The target is the protein component of ribonuclease P from Candidatus Falkowbacteria: MLPKENRITKKNEFDAFFGKEFKRAGGYSVSSKNFVIKSIMKKDGKSRIGFIINTKVDKRASVRNKIKRQVREVFHMNLNNLKKTVEILVVIQKGAKSLDFGQIEEEIVDLLKKMQLL

The starting design is a 90-residue minibinder: QNITKLRRRRDEDGVTVTATITVDGIEYTAEVSIEDDDPDYPSYVLRRADDEEDDGPPFDIDIDPESIAEHQSNPAIAQLAIDLYNLAQQ

Predicted structure:
Amino acid sequence: MLPKENRITKKNEFDAFFGKEFKRAGGYSVSSKNFVIKSIMKKDGKSRIGFIINTKVDKRASVRNKIKRQVREVFHMNLNNLKKTVEILVVIQKGAKSLDFGQIEEEIVDLLKKMQLL
Amino acid sequence: QNITKLRRRRDEDGVTVTATITVDGIEYTAEVSIEDDDPDYPSYVLRRADDEEDDGPPFDIDIDPESIAEHQSNPAIAQLAIDLYNLAQQ
């Protein structure tokens, strides 16, 4: 379970990943078929990760929550290996529904390497 | 405000509560879910019930329950979100 101090859960914190504010913060974005990962560098503090899933992935909360749990676990497993202190937003796309945990892990880790965070 | 279609459903992994509210003639559906394994971070969704006019996908986000009302500027919708969270905990 991802610790409280490593979670993004407030509206203004999510809002930082969109629009002109994201660009001015030097925000960086990478994408795969099933995920968009956005990052903003921090000078101090702890890395924090926020999770968003599009309801069009599945209308059932139980299905969406299972996918989010798997994605959160990948970040929990890699939290202490991040090379930089960052704010991260993960946007889970429609195709993620078809993935098992190993596929989710591989795809996210590849994105984090592209971002030079792992 | 007119709250309808209130439903609480238990599944294998948690509880989901949904309801519909009409605000200024626009119908919205709100959803709060709490996972058994991560009870401190409920999921929250708000969408327009008529969906045909809304091209933007509503997002399901993990929220801090102490700040659930901060995600909505409309006080009736904010109160509904709090009420759904309280029902999901029961």
């Amino acid at each position: 379970m991802l610790p409280k101090e490593n979670r993004i859960t407030k509206k203004n914190e999510f809002d930082a990943f969109f629009g002109k504010e994201f660009k001015r913060a030097g925000g960086y974005s990478v994408s795969s078929k099933n995920f968009v990962i956005k990052s903003i560098m921090k000078k101090d503090g702890k890395s924090r990760i926020g999770f968003i899933i599009n309801t069009k992935v599945d209308k059932r909360a139980s299905v969406r929550n299972k996918i989010k749990r798997q994605v959160r676990e990948v970040f929990h497993m890699n939290l202490n290996n991040l090379k930089k202190t960052v704010e991260i937003l993960v946007v889970i796309q429609k195709g993620a529904k078809s993935l098992d945990f190993g596929q989710i892990e591989e795809e996210i880790v590849d994105l984090l390497k592209k971002m030079q965070l792992l | 405000q007119n709250i309808t279609k209130l439903r609480r459903r238990r599944d294998e992994d948690g509880v989901t509560v949904t309801a519909t509210i009409t605000v200024d003639g626009i119908e919205y559906t709100a959803e709060v879910s709490i996972e058994d394994d991560d009870p401190d971070y409920p999921s929250y969704v708000l969408r327009r019930a008529d969906d045909e006019e809304d091209d933007g996908p509503p997002f399901d986000i993990d929220i801090d329950p102490e700040s659930i009302a901060e995600h909505q500027s409309n006080p009736a919708i904010a109160q509904l979100a709090i009420d759904l969270y309280n029902l999901a905990q029961q």

The site centres on the target's strand F51 to N54, which pairs with the binder's fifth strand. Around it lie a basic target helix carrying R64, K68, R69 and R72, and the target's N-terminal stretch, M1 to F14. All structures and binding effects here are computed rather than measured. Each mutant makes its swaps in the binder, starting from the best design so far, and is compared with that design.

What happens with E35D in strand 3 and Q72E in a loop?

Result: Predicted binding is improved, and both swaps are kept. The shorter D35 retains the salt bridges to the target's R69 and R72, while the binder's D37 gains one to R69. Binder position 72 makes no steady contact before or after. The acids may fit the basic helix better, but neither swap is tested alone.

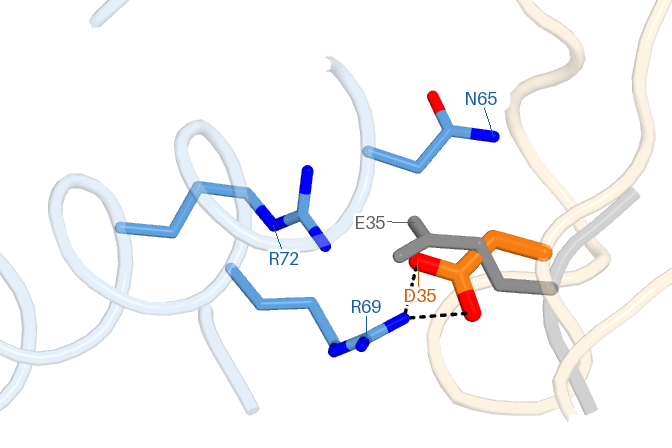
E35D beside the target's N65, R69 and R72, with the old side chain gray, the new one orange and target residues blue. These views use one predicted model apiece and draw its polar contacts as dashes; the discussion ignores those that don't recur across predictions.

What does F59Y do in strand 5?

Result: Predicted binding is essentially unchanged, so F59 stays. Tyrosine still rests against the target's I52, N54 and V91, though no longer I53. Its hydroxyl appears to add nothing.

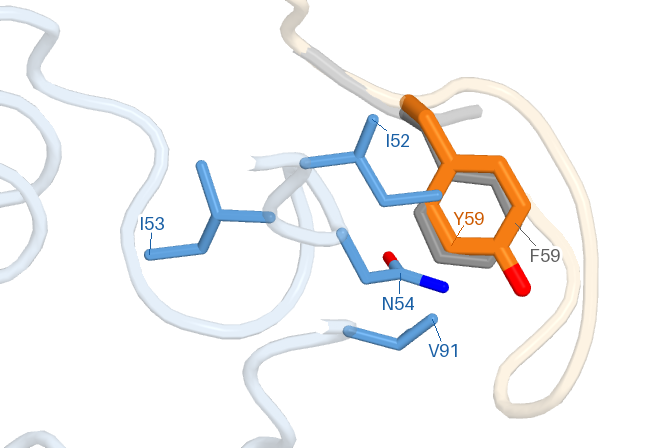
F59Y with the target's I52, I53, N54 and V91.

How does a mutant combining S43G, F59L, E66D and H71F fare?

Result: It is expected to be a stronger binder and becomes the best design so far. At loop position 71, histidine meets only the target's K11, whereas phenylalanine lies against K10, K11 and F14, plausibly burying nonpolar surface. L59 keeps the target's I52 and N54 but leaves I53 and V91. In strand 4, G43 gives up hydrogen bonds to the target's N65 and K68, and binder loop position 66 still has no steady partner. The binder's D62 gains a backbone hydrogen bond with the target's F51. The credit belongs to the group.

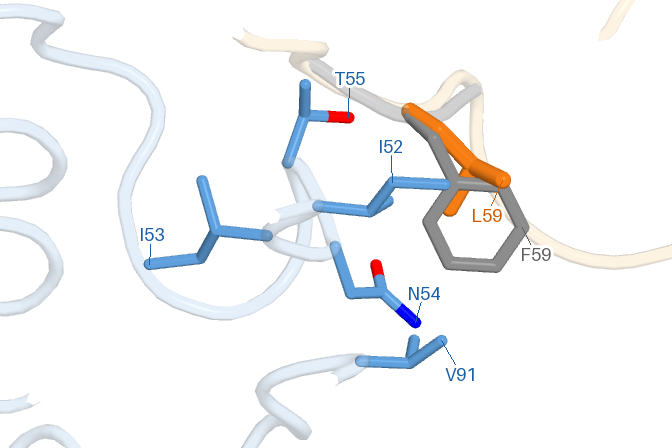
F59L with the target's I52 to T55 and V91.

What comes of the loop swap I63V?

Result: It is predicted to be helpful and is carried forward. Both side chains only graze the target's T9. The binder's D38 picks up contact with the target's M1, but the contacts do not clearly explain the gain.

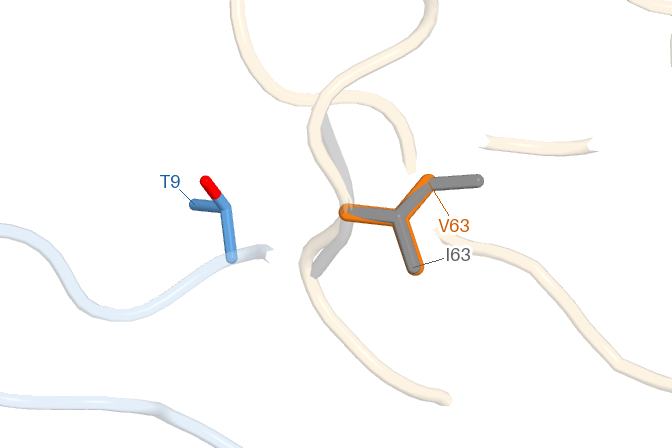
I63V beside the target's T9.

What about E52S, V63I, E70I and F71Y, all in loops?

Result: Predicted binding is greatly reduced, and the mutant is dropped. Y71 keeps the target's K11 but loses K10 and F14, perhaps because a hydroxyl suits that patch poorly. S52 and I70 lose faint contacts with the target's K56 and K11, respectively. V63I also undoes a helpful swap, so the cost may be shared.

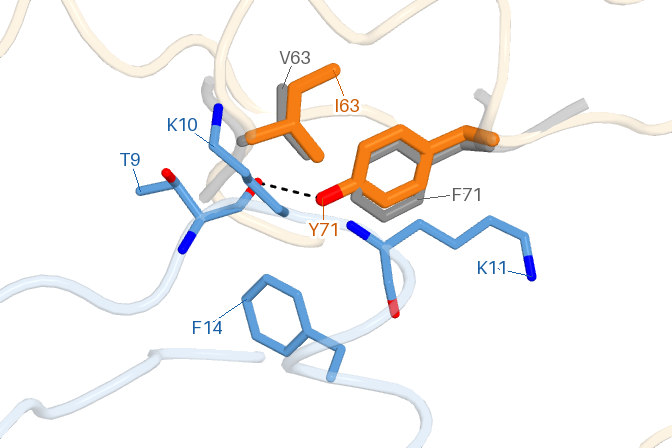
F71Y and V63I with the target's T9, K10, K11 and F14.

How do the strand swaps D35N, V45R, L59I and I61F work out?

Result: Together they are predicted to be very harmful, and none is kept. Neutral N35 forms hydrogen bonds but loses the salt bridges to the target's R69 and R72, while R45 brings positive charge near its R64. I59 loses the target's N54, and F61 adds its K11. A poorer charge match with the basic helix is a likely contributor.

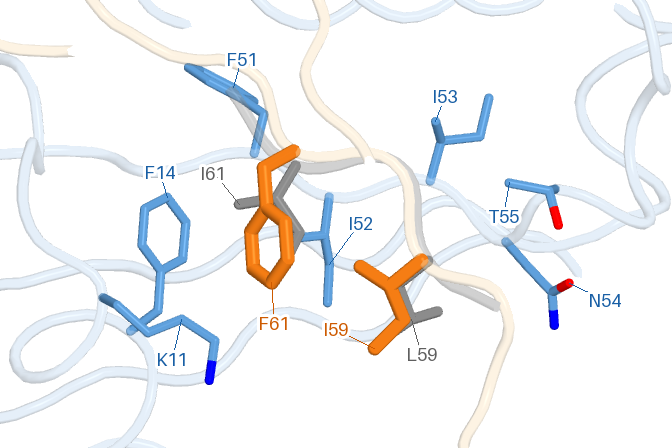
I61F and L59I with the target's K11, F14 and F51 to T55.

Does D60E in strand 5 make a difference?

Result: Predicted binding is about the same, and D60 remains. The longer acid preserves the backbone hydrogen bond to the target's I53 and the salt bridges to R64 and K68, suggesting that either length serves.

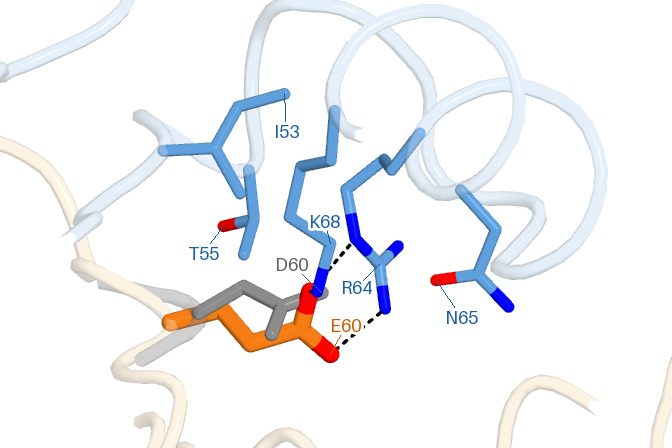
D60E with the target's I53, T55, R64, N65 and K68.

What follows from pairing E52P with F71V?

Result: This mutant is expected to be a much weaker binder and is set aside. Valine merely brushes the target's K11, where phenylalanine covers K10, K11 and F14. P52 loses a faint contact with the target's K56. The missing ring is a plausible cause, though proline may also constrain its loop.

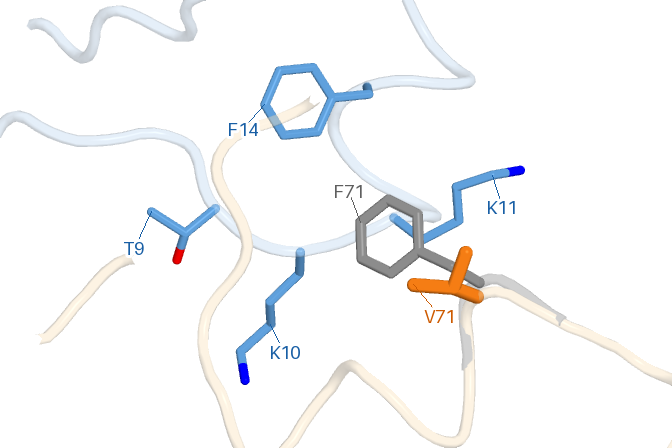
F71V with the target's T9, K10, K11 and F14.

What if G43E and I61D add acids to strands 4 and 5?

Result: Predicted binding is sharply reduced, and neither swap is adopted. The mutant cannot be placed reliably on the target, so its contacts are unknown. Beforehand, G43 sits lightly by the target's K68, and I61 lies against its F14 and I52. Burying a charge on that hydrophobic pair would probably be costly, but G43E may contribute too.

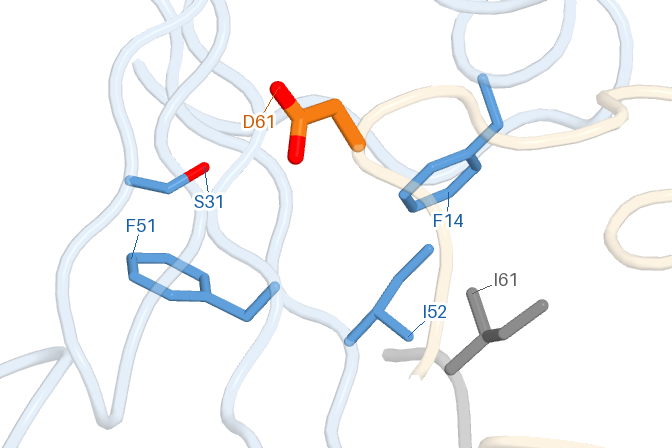
I61D, laid onto the earlier design's pose, with the target's F14, S31, F51 and I52.

What does E52Q do alone?

Result: The swap is predicted to be harmless but brings no gain, so E52 stays. Its glancing contact with the target's K56 disappears, suggesting that this charge matters little.

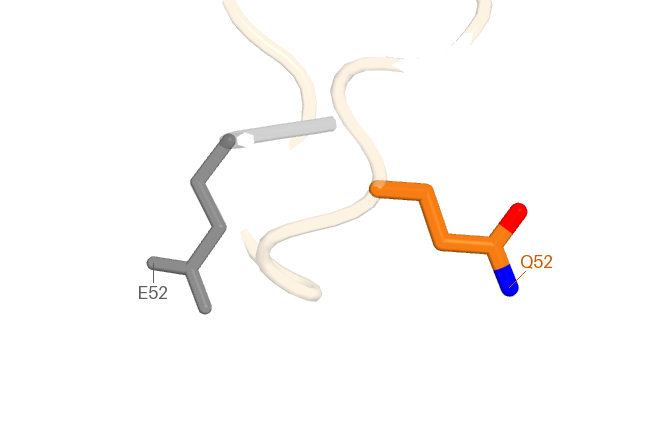
E52Q, with the old binder laid onto the new pose and no target residue close enough to draw.

How do the neighbouring swaps E70L and F71T fare?

Result: A far weaker binder is expected, and both are discarded. L70 skims the target's K11 just as glutamate does. Small, polar T71 also only skims K11, and loses the target's K10 and F14. This again points to F71, although it is never swapped alone.

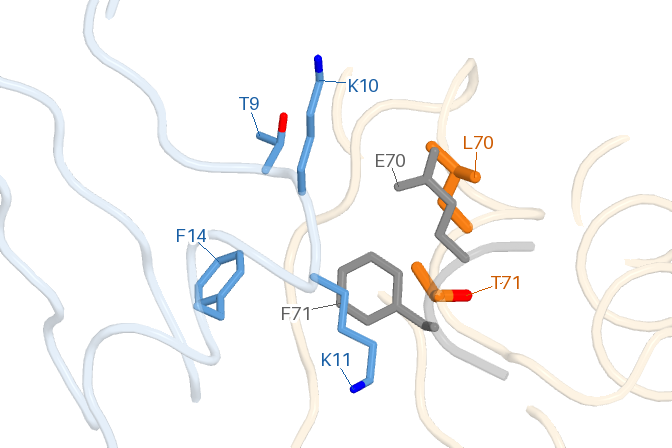
F71T and E70L with the target's T9, K10, K11 and F14.

What is the effect of the loop swaps D38E and S67N?

Result: Predicted binding is reduced, so the best design so far stands. E38 keeps the salt bridge to the target's R72 but loses the one to R7. N67 settles against the target's K10, while the binder's D64 loses its backbone hydrogen bond to the target's T9. Either larger side chain could disturb the fit along the target's N-terminal stretch.

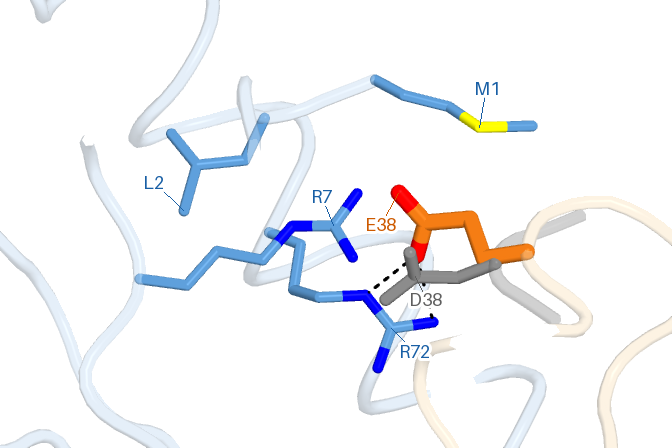
D38E with the target's M1, L2, R7 and R72.

What happens when S33T joins P58S, L59R and D60N?

Result: The combination is predicted to be harmful and is not kept. The binder shifts, moving the backbone bond of position 58 from the target's T55 to I53, and that of position 60 from I53 to F51. N60 lacks the salt bridges to the target's R64 and K68, R59 lies on its F14 and I52, and T33 still bonds to its N65. Both altered strand pairing and lost charge pairing may contribute.

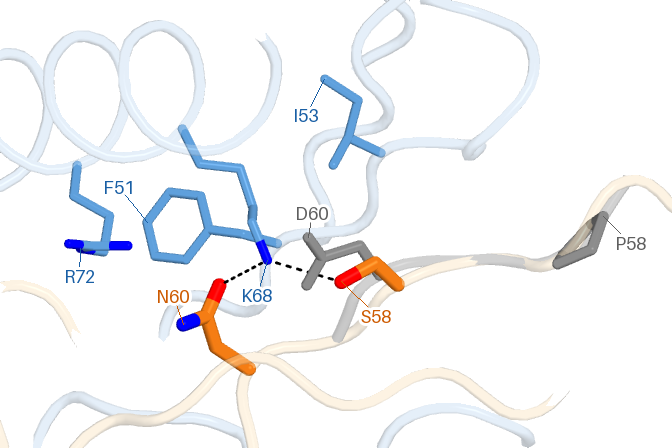
D60N and P58S with the target's F51, I53, K68 and R72, the old binder laid onto the new pose.

What does E31F do in strand 3?

Result: Predicted binding is greatly reduced, and E31 stays. Glutamate forms a salt bridge with the target's R64, which phenylalanine cannot do. With no reliable placement for the mutant, lost charge and added bulk both remain possible causes.

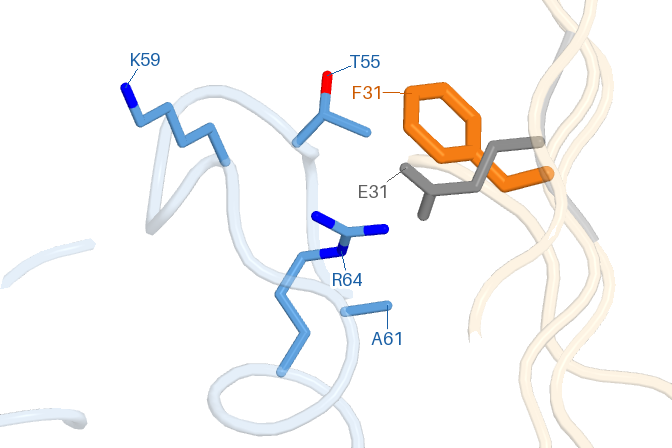
E31F with the target's T55, K59, A61 and R64.

And D37W in a loop?

Result: Predicted binding is roughly unchanged, and D37 is retained. Both residues lie against the target's R69. Aromatic rings can pair favorably with arginine, which may explain the tolerance.

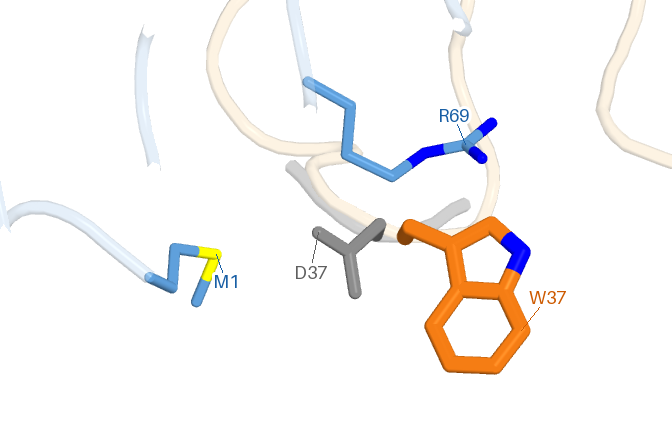
D37W with the target's M1 and R69.

How does D62M in strand 5 turn out?

Result: It is predicted to be about neutral and is not carried forward. Methionine gives up salt bridges to the target's R7, K68 and R72, yet keeps the backbone bond to F51 and nestles against F51, K68 and R72. Packing, including new contacts from the binder's Y41, may offset the lost charge.

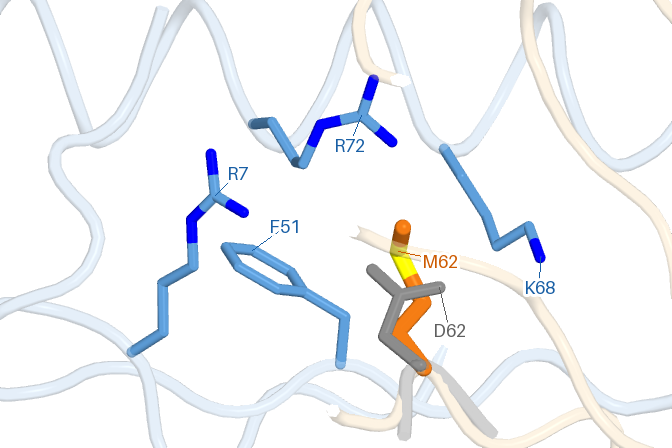
D62M with the target's R7, F51, K68 and R72.

The best design overall carries E35D, S43G, F59L, I63V, E66D, H71F and Q72E. Its interface is confidently modelled, and its predicted binding is greatly improved over the start: QNITKLRRRRDEDGVTVTATITVDGIEYTAEVSIDDDDPDYPGYVLRRADDEEDDGPPLDIDVDPDSIAEFESNPAIAQLAIDLYNLAQQ

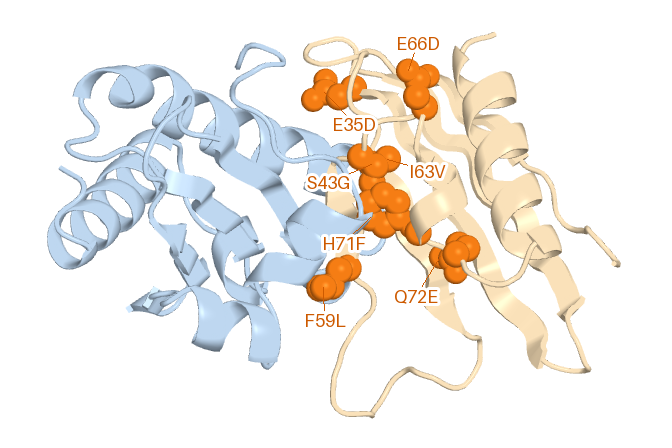
The final complex, with the target pale blue, the binder pale orange and side chains that differ from the start as orange spheres.

The predictions favor a binder that pairs its backbone with the target's, here through binder P58, D60 and D62 to target T55, I53 and F51. Between these, hydrophobic binder residues L59 and I61 cover the target's I52. Phenylalanine is favored at binder position 71, against the target's K10, K11 and F14, and valine is preferred to isoleucine at 63.

They also favor acids facing the target's basic residues: binder E31 for R64, D35 for R69 and R72, D38 for R7 and R72, and either acid at 60 for R64 and K68. Not every acid is needed, since binder positions 37, 52 and 62 each tolerate an uncharged replacement.

The clearest swap to avoid is E31F. On the less direct evidence of combined swaps, the predictions also argue against replacing the binder's F71, putting charge at 61, neutralizing 35 or 60, adding arginine near the basic helix, or shifting the strand pairing.